User: How does this starting nanobody sit on its target, a stress responsive alpha/beta barrel protein from Sphingobacteriaceae?

Target: MNKELLHSVLFWLDPALPAEEVENFKGFFEELEKIPTVKKLQFGRAASTGERAVVDNSFTYSMVATFASLEDHDSYQEDDLHHRAIEKYSKYWTKVVVHDMLVI

Nanobody: QVQLQESGGGLVQAGGSLRLSCAASGRTKSINEIAWFRQTPGKEREFVAAIDWHYYMALYADSVKGRLTISRGNAKNTVSLQMNVLKPDDTAVYYCAALRYRGGIYTVYWGQGTQVTVSS

The predicted pose of the binder on its target:
């Protein structure tokens, strides 16, 4: 049985964006969750969990996508919907950080 | 399955600028990253800059930070390397590379290279 993969992505949006445009960015995640190999996708804004040395809540949005396997993640990255979503929304972000975790 | 074509190389005086272009064709959706490397005779290829194919985030070698800019090109499936304030030490053959990582396997597709010569 293949191990699940959690694909965690942090987005920093352009600070010059109007609040309306920051809200419109949700559409990016709504497009991504249509991709067939996405088992589950959750997204949201940075939480107010404290200002500590080990906490980096400086991002604008975070997304966690669950895949049934590494192959499903790789298929997601090559999916036409993924590329189209990136093309539409790539102008919004200035920094992106990815962490990929195999669930044990 | 990915082919790369570099262009924009040439001769330029120190302090000048050049814009290199890399055009990708074939299975371009399988690419994870496009990178530029450079090589002088007798030395190993040196990493210069890379751009992530999915999120378009750039990474630079310390030696070129602030002078070189990698970005999407004007044409579809192209990447540009803007090279400013060129120094004689920047003289090299510049190679475009497409990097694919899938199923634990790292595959590199190389272009043929384009010569950049910076004269004093």

Expert: The structures and outcomes here are all model predictions, untested by experiment. Numbering is sequential along each chain, not by an antibody scheme.

In the binder's CDR2, Y55 lies between a target helix and neighboring strands, with H54 and Y56 toward the helix and M57 on a strand. In CDR1, R27 and K29 form salt bridges with target E78 and D80, respectively. R102 in CDR3 pairs with target E71 and E78.

User: What does M57E do?

Expert: Predicted binding is weaker, so M57 stays. Methionine lies along target T94, K95 and V96. Glutamate hydrogen-bonds to the V96 backbone but packs only against K95, suggesting that the bond cannot replace the lost nonpolar contact.

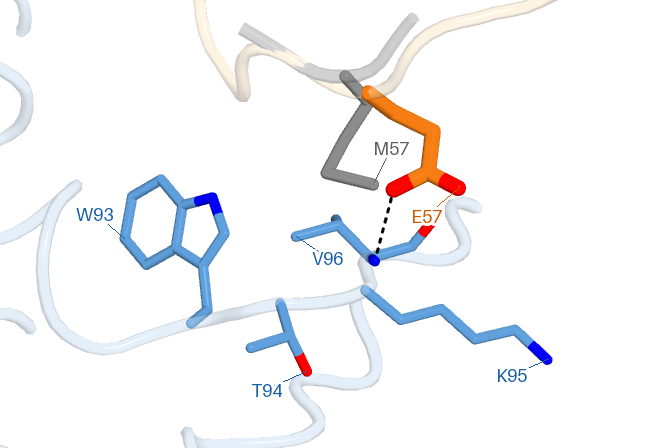
M57E beside target W93 to V96, with the old side chain gray, the new one orange and target residues blue. In every panel, a dashed line is a polar contact in that particular model; some don't hold up in repeat predictions, and the text doesn't count them.

User: And H54Q?

Expert: Predicted affinity is about the same. Glutamine, also polar, rests against target Q77 and H82 just as histidine does. The starting design remains the current lead.

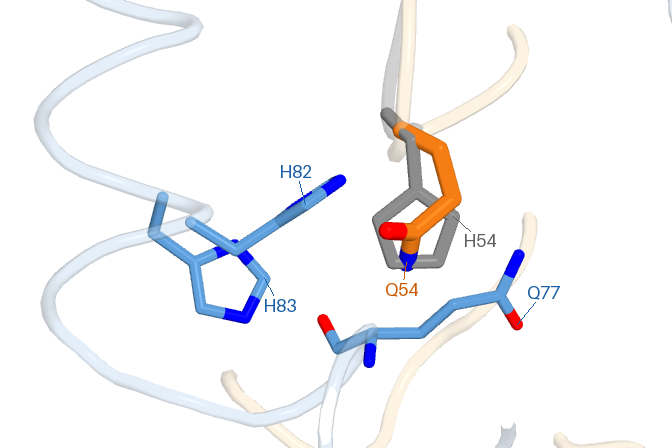
H54Q near target Q77, H82 and H83.

User: What about G103M, in CDR3?

Expert: Predicted binding hardly moves, and the change is dropped. Glycine grazes target D74, whereas methionine reaches L70 and E71 and makes a backbone hydrogen bond with D74. The added contacts bring no evident benefit.

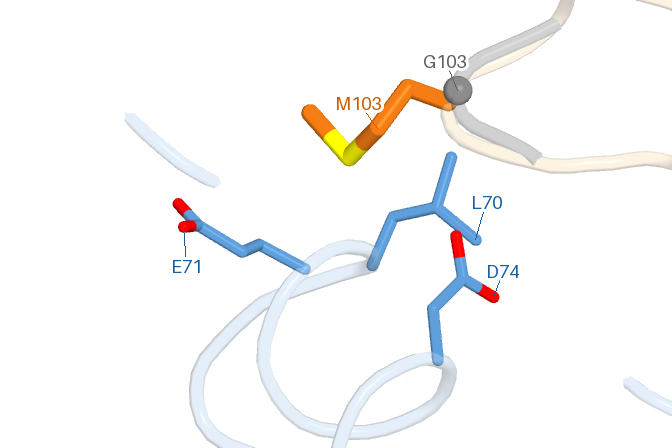
G103M with target L70, E71 and D74.

User: Does S30T in CDR1 matter?

Expert: It leaves predicted affinity essentially unchanged, so S30 stays. Threonine's extra methyl group turns a glancing touch on target E78 into fuller contact, apparently of little value.

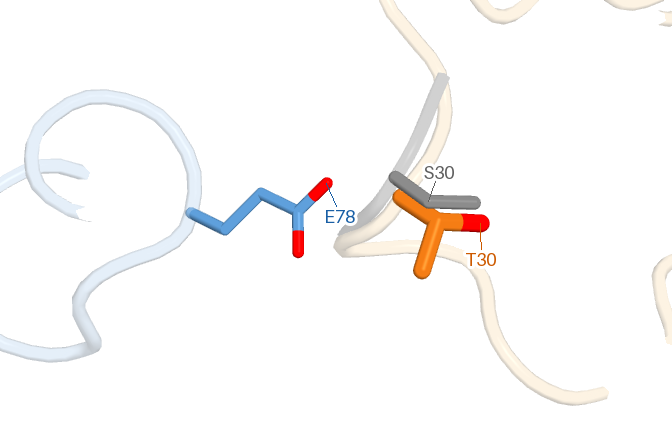
S30T beside target E78.

User: What happens with Y55F?

Expert: Predicted binding is similar, and tyrosine is retained. Both rings nestle among target F11, I86, W93, V96 and V98, with a backbone hydrogen bond to W93, and phenylalanine also reaches V9. The hydroxyl seems dispensable in this hydrophobic pocket.

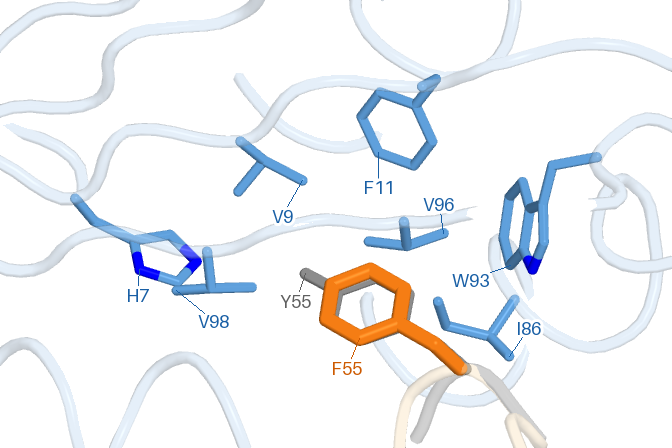
Y55F among target V9, F11, I86, W93, V96 and V98.

User: And Y55L?

Expert: Predicted affinity is lower, so Y55 stays. Leucine keeps the packing and backbone bond with target W93 but loses F11, I86, V96 and V98. Although binder H54 gains a hydrogen bond to the target Q77 backbone, leucine probably leaves too much of the pocket empty.

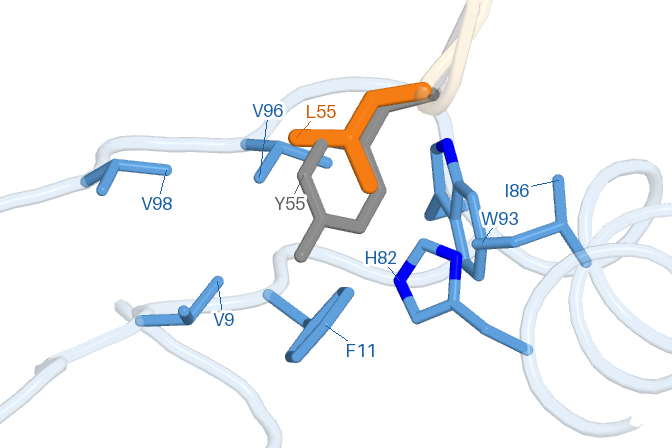
Y55L among target F11, I86, W93, V96 and V98.

User: How does K29N in CDR1 fare?

Expert: Predicted binding is stronger, and this variant becomes the current lead. Lysine's salt bridge to target D80 goes, while contact with H83 remains. Asparagine lies against target E78, hydrogen-bonds to its backbone and has a backbone bond with H83. That last bond also appears in variants with no gain, so the short amide's fit against E78 is the likelier explanation.

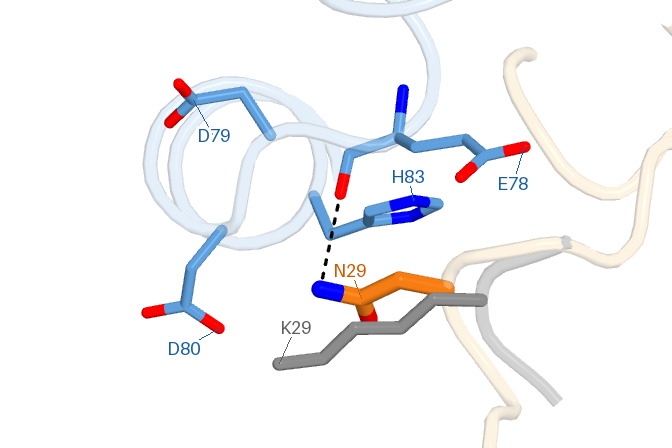
K29N near target E78, D79, D80 and H83.

User: What does H54F do on that background?

Expert: Predicted affinity stays level, so the change is not kept. In the current lead, histidine touches target Q77 and H82 and hydrogen-bonds to Q77. Phenylalanine swaps that bond for contact with target H83, perhaps an even trade.

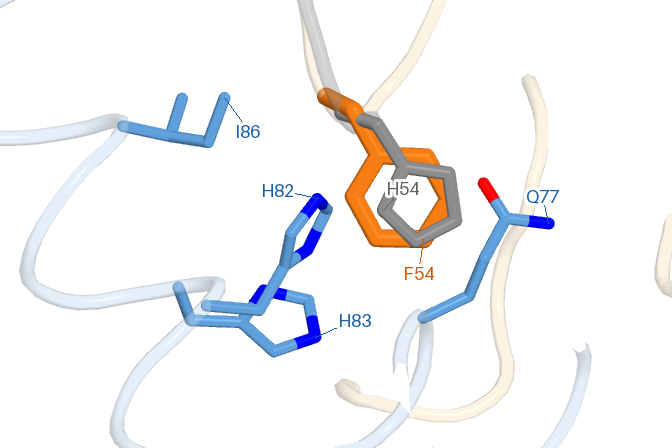
H54F with target Q77, H82, H83 and I86.

User: What about a bigger ring, with Y56W?

Expert: Predicted binding is much the same, and tryptophan is not adopted. Tyrosine leans on target I86 and S90, which tryptophan only brushes. This suggests that the packing there contributes little.

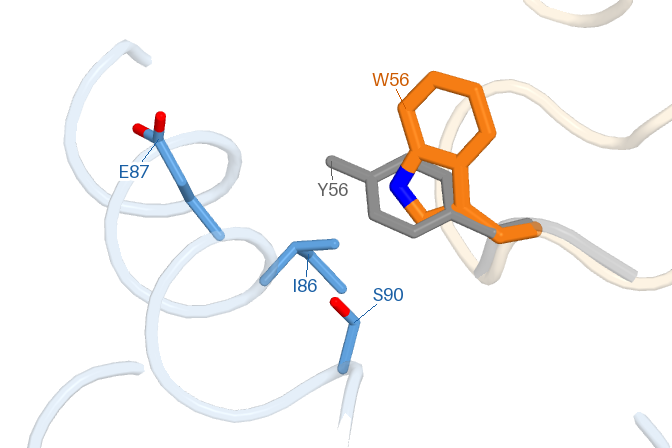
Y56W near target I86, E87 and S90.

User: And H54Y?

Expert: There is no clear shift in predicted affinity, so the current lead stands. Like phenylalanine, tyrosine contacts target Q77, H82 and H83 without histidine's hydrogen bond, and its hydroxyl offers no apparent advantage.

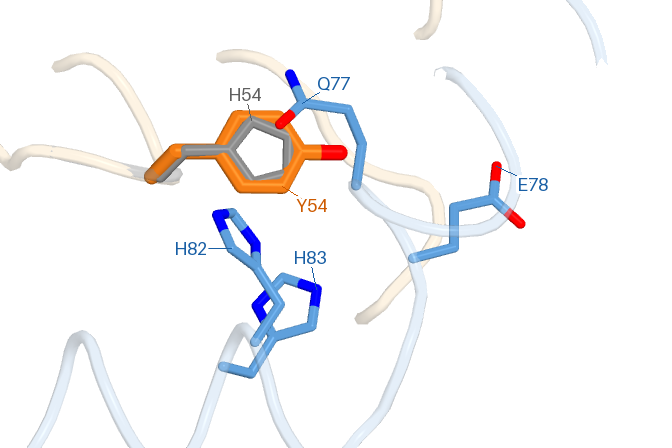
H54Y beside target Q77, E78, H82 and H83.

User: How about H54L?

Expert: Predicted affinity is higher, so H54L joins K29N in the current lead. Leucine gives up target Q77, keeps H82 and picks up H83 and I86, while binder Y55 loses touch with target V98. Reaching the nonpolar I86, which glutamine and the aromatic replacements do not, may explain the gain.

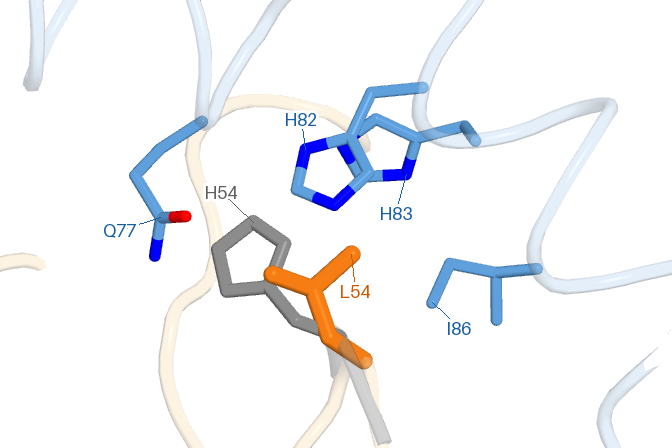
H54L with target Q77, H82, H83 and I86.

User: What does Y55E do?

Expert: Predicted binding is far weaker, and the change is discarded. Tyrosine sits against target F11, I86, W93 and V96, but the glutamate variant cannot be placed reliably, so its contacts are unknown. Burying a negative charge there is probably costly.

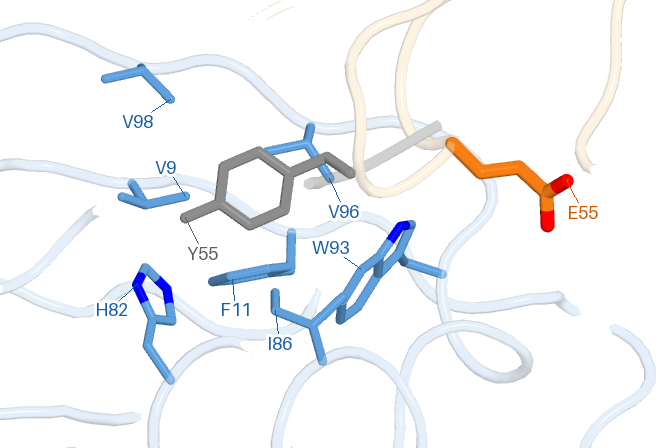
Y55E overlaid on the earlier design's pose, among target F11, I86, W93 and V96.

User: And the opposite charge, Y55R?

Expert: Predicted affinity is again far lower, so Y55 remains. No dependable binding arrangement emerges to compare with tyrosine's. Taken together, the variants at this position suggest that the pocket needs a large, uncharged ring.

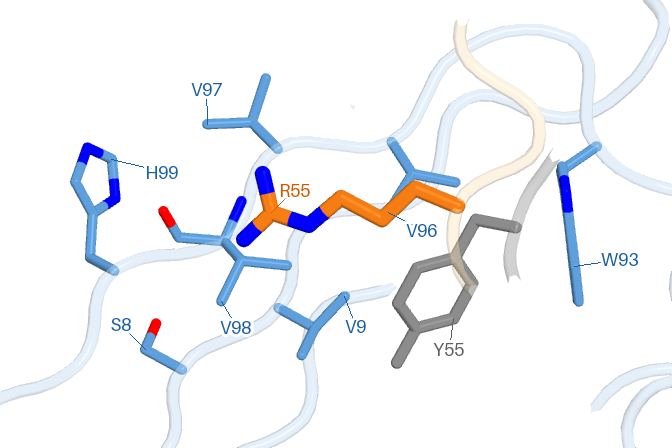
Y55R overlaid on the earlier design's pose, near target V9, W93, V96 and V98.

User: What if Y56G removes the neighboring side chain?

Expert: Predicted binding is stronger, and Y56G is carried into the current lead. Tyrosine touches target S90, whereas glycine has no lasting contact. Binder L54 also loses target H82, and binder R72 loses a hydrogen bond to S90. These losses do not explain the gain, though glycine might let the loop adopt a less strained shape.

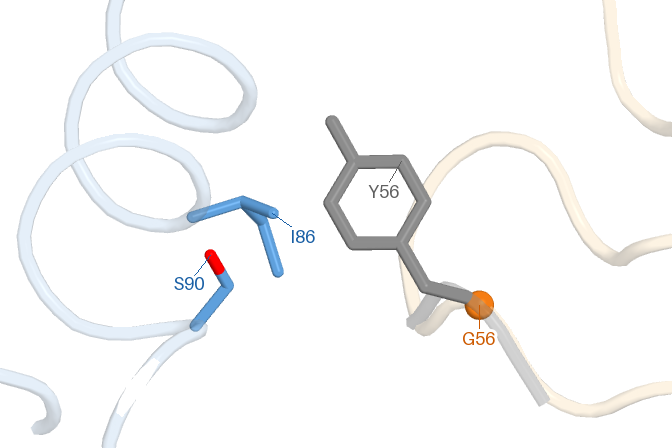
Y56G near target I86 and S90.

User: How does N29R compare?

Expert: It gives lower predicted affinity, so N29 stays. Arginine forms a salt bridge with target D80, as lysine does, and keeps the packing and backbone bond with H83. It loses asparagine's contacts with E78 and a further hydrogen bond to H83. Close hydrogen bonding seems to suit this spot better than a long, charged side chain.

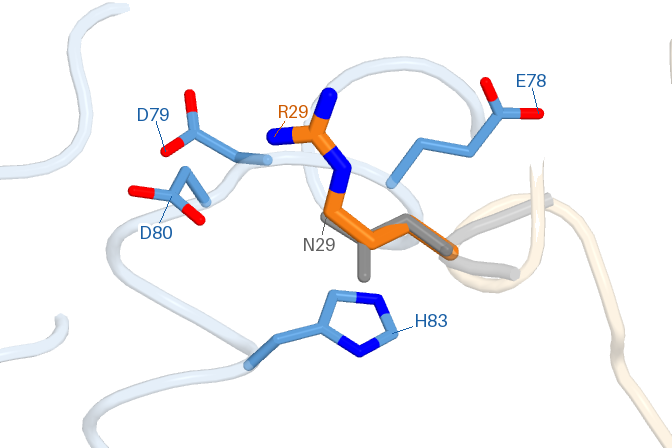
N29R beside target E78, D79, D80 and H83.

User: And N32R, also in CDR1?

Expert: Predicted binding is comparable, and the change is left out. Arginine settles against target Q77, which asparagine only skims. Binder Y55 regains target V98, and binder K76 forms a salt bridge with target E87, yet these additions yield no clear advantage.

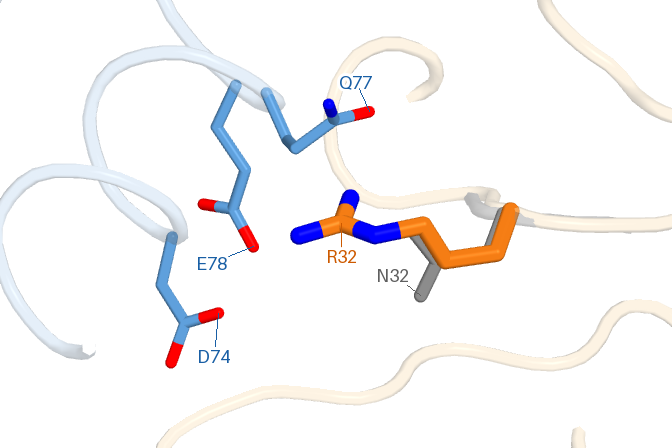
N32R with target D74, Q77 and E78.

User: Which design is best overall?

Expert: The one carrying K29N, H54L and Y56G, whose predicted binding is far stronger than the starting design's and whose interface is modelled with confidence.

Final sequence: QVQLQESGGGLVQAGGSLRLSCAASGRTNSINEIAWFRQTPGKEREFVAAIDWLYGMALYADSVKGRLTISRGNAKNTVSLQMNVLKPDDTAVYYCAALRYRGGIYTVYWGQGTQVTVSS

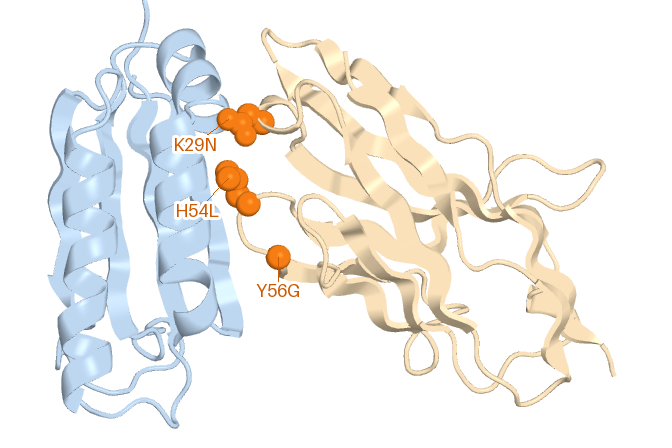
The whole final complex, with the target pale blue, the binder pale orange and the side chains that differ from the start as orange spheres.

User: What does this target want from a binder?

Expert: Above all, the predictions favor an aromatic ring at binder position 55, tyrosine or phenylalanine, in the pocket formed by target F11, I86, W93 and V96. They also favor a short hydrogen-bonding amide at 29 against target E78 and H83, leucine at 54 reaching target I86, glycine at 56, and nonpolar methionine at 57 along target T94 to V96.

In the final model, binder R100 pairs with target E78, R102 with target E71 and E78, and G103 makes a backbone bond with target D74. Positive charge seems to suit that acidic helix, although no variant tests those arginines.

The predictions argue against a charge or the smaller leucine at 55, glutamate at 57, and long positive side chains at 29. Extra contact alone, as at 30, 32 and 103, does not raise predicted affinity.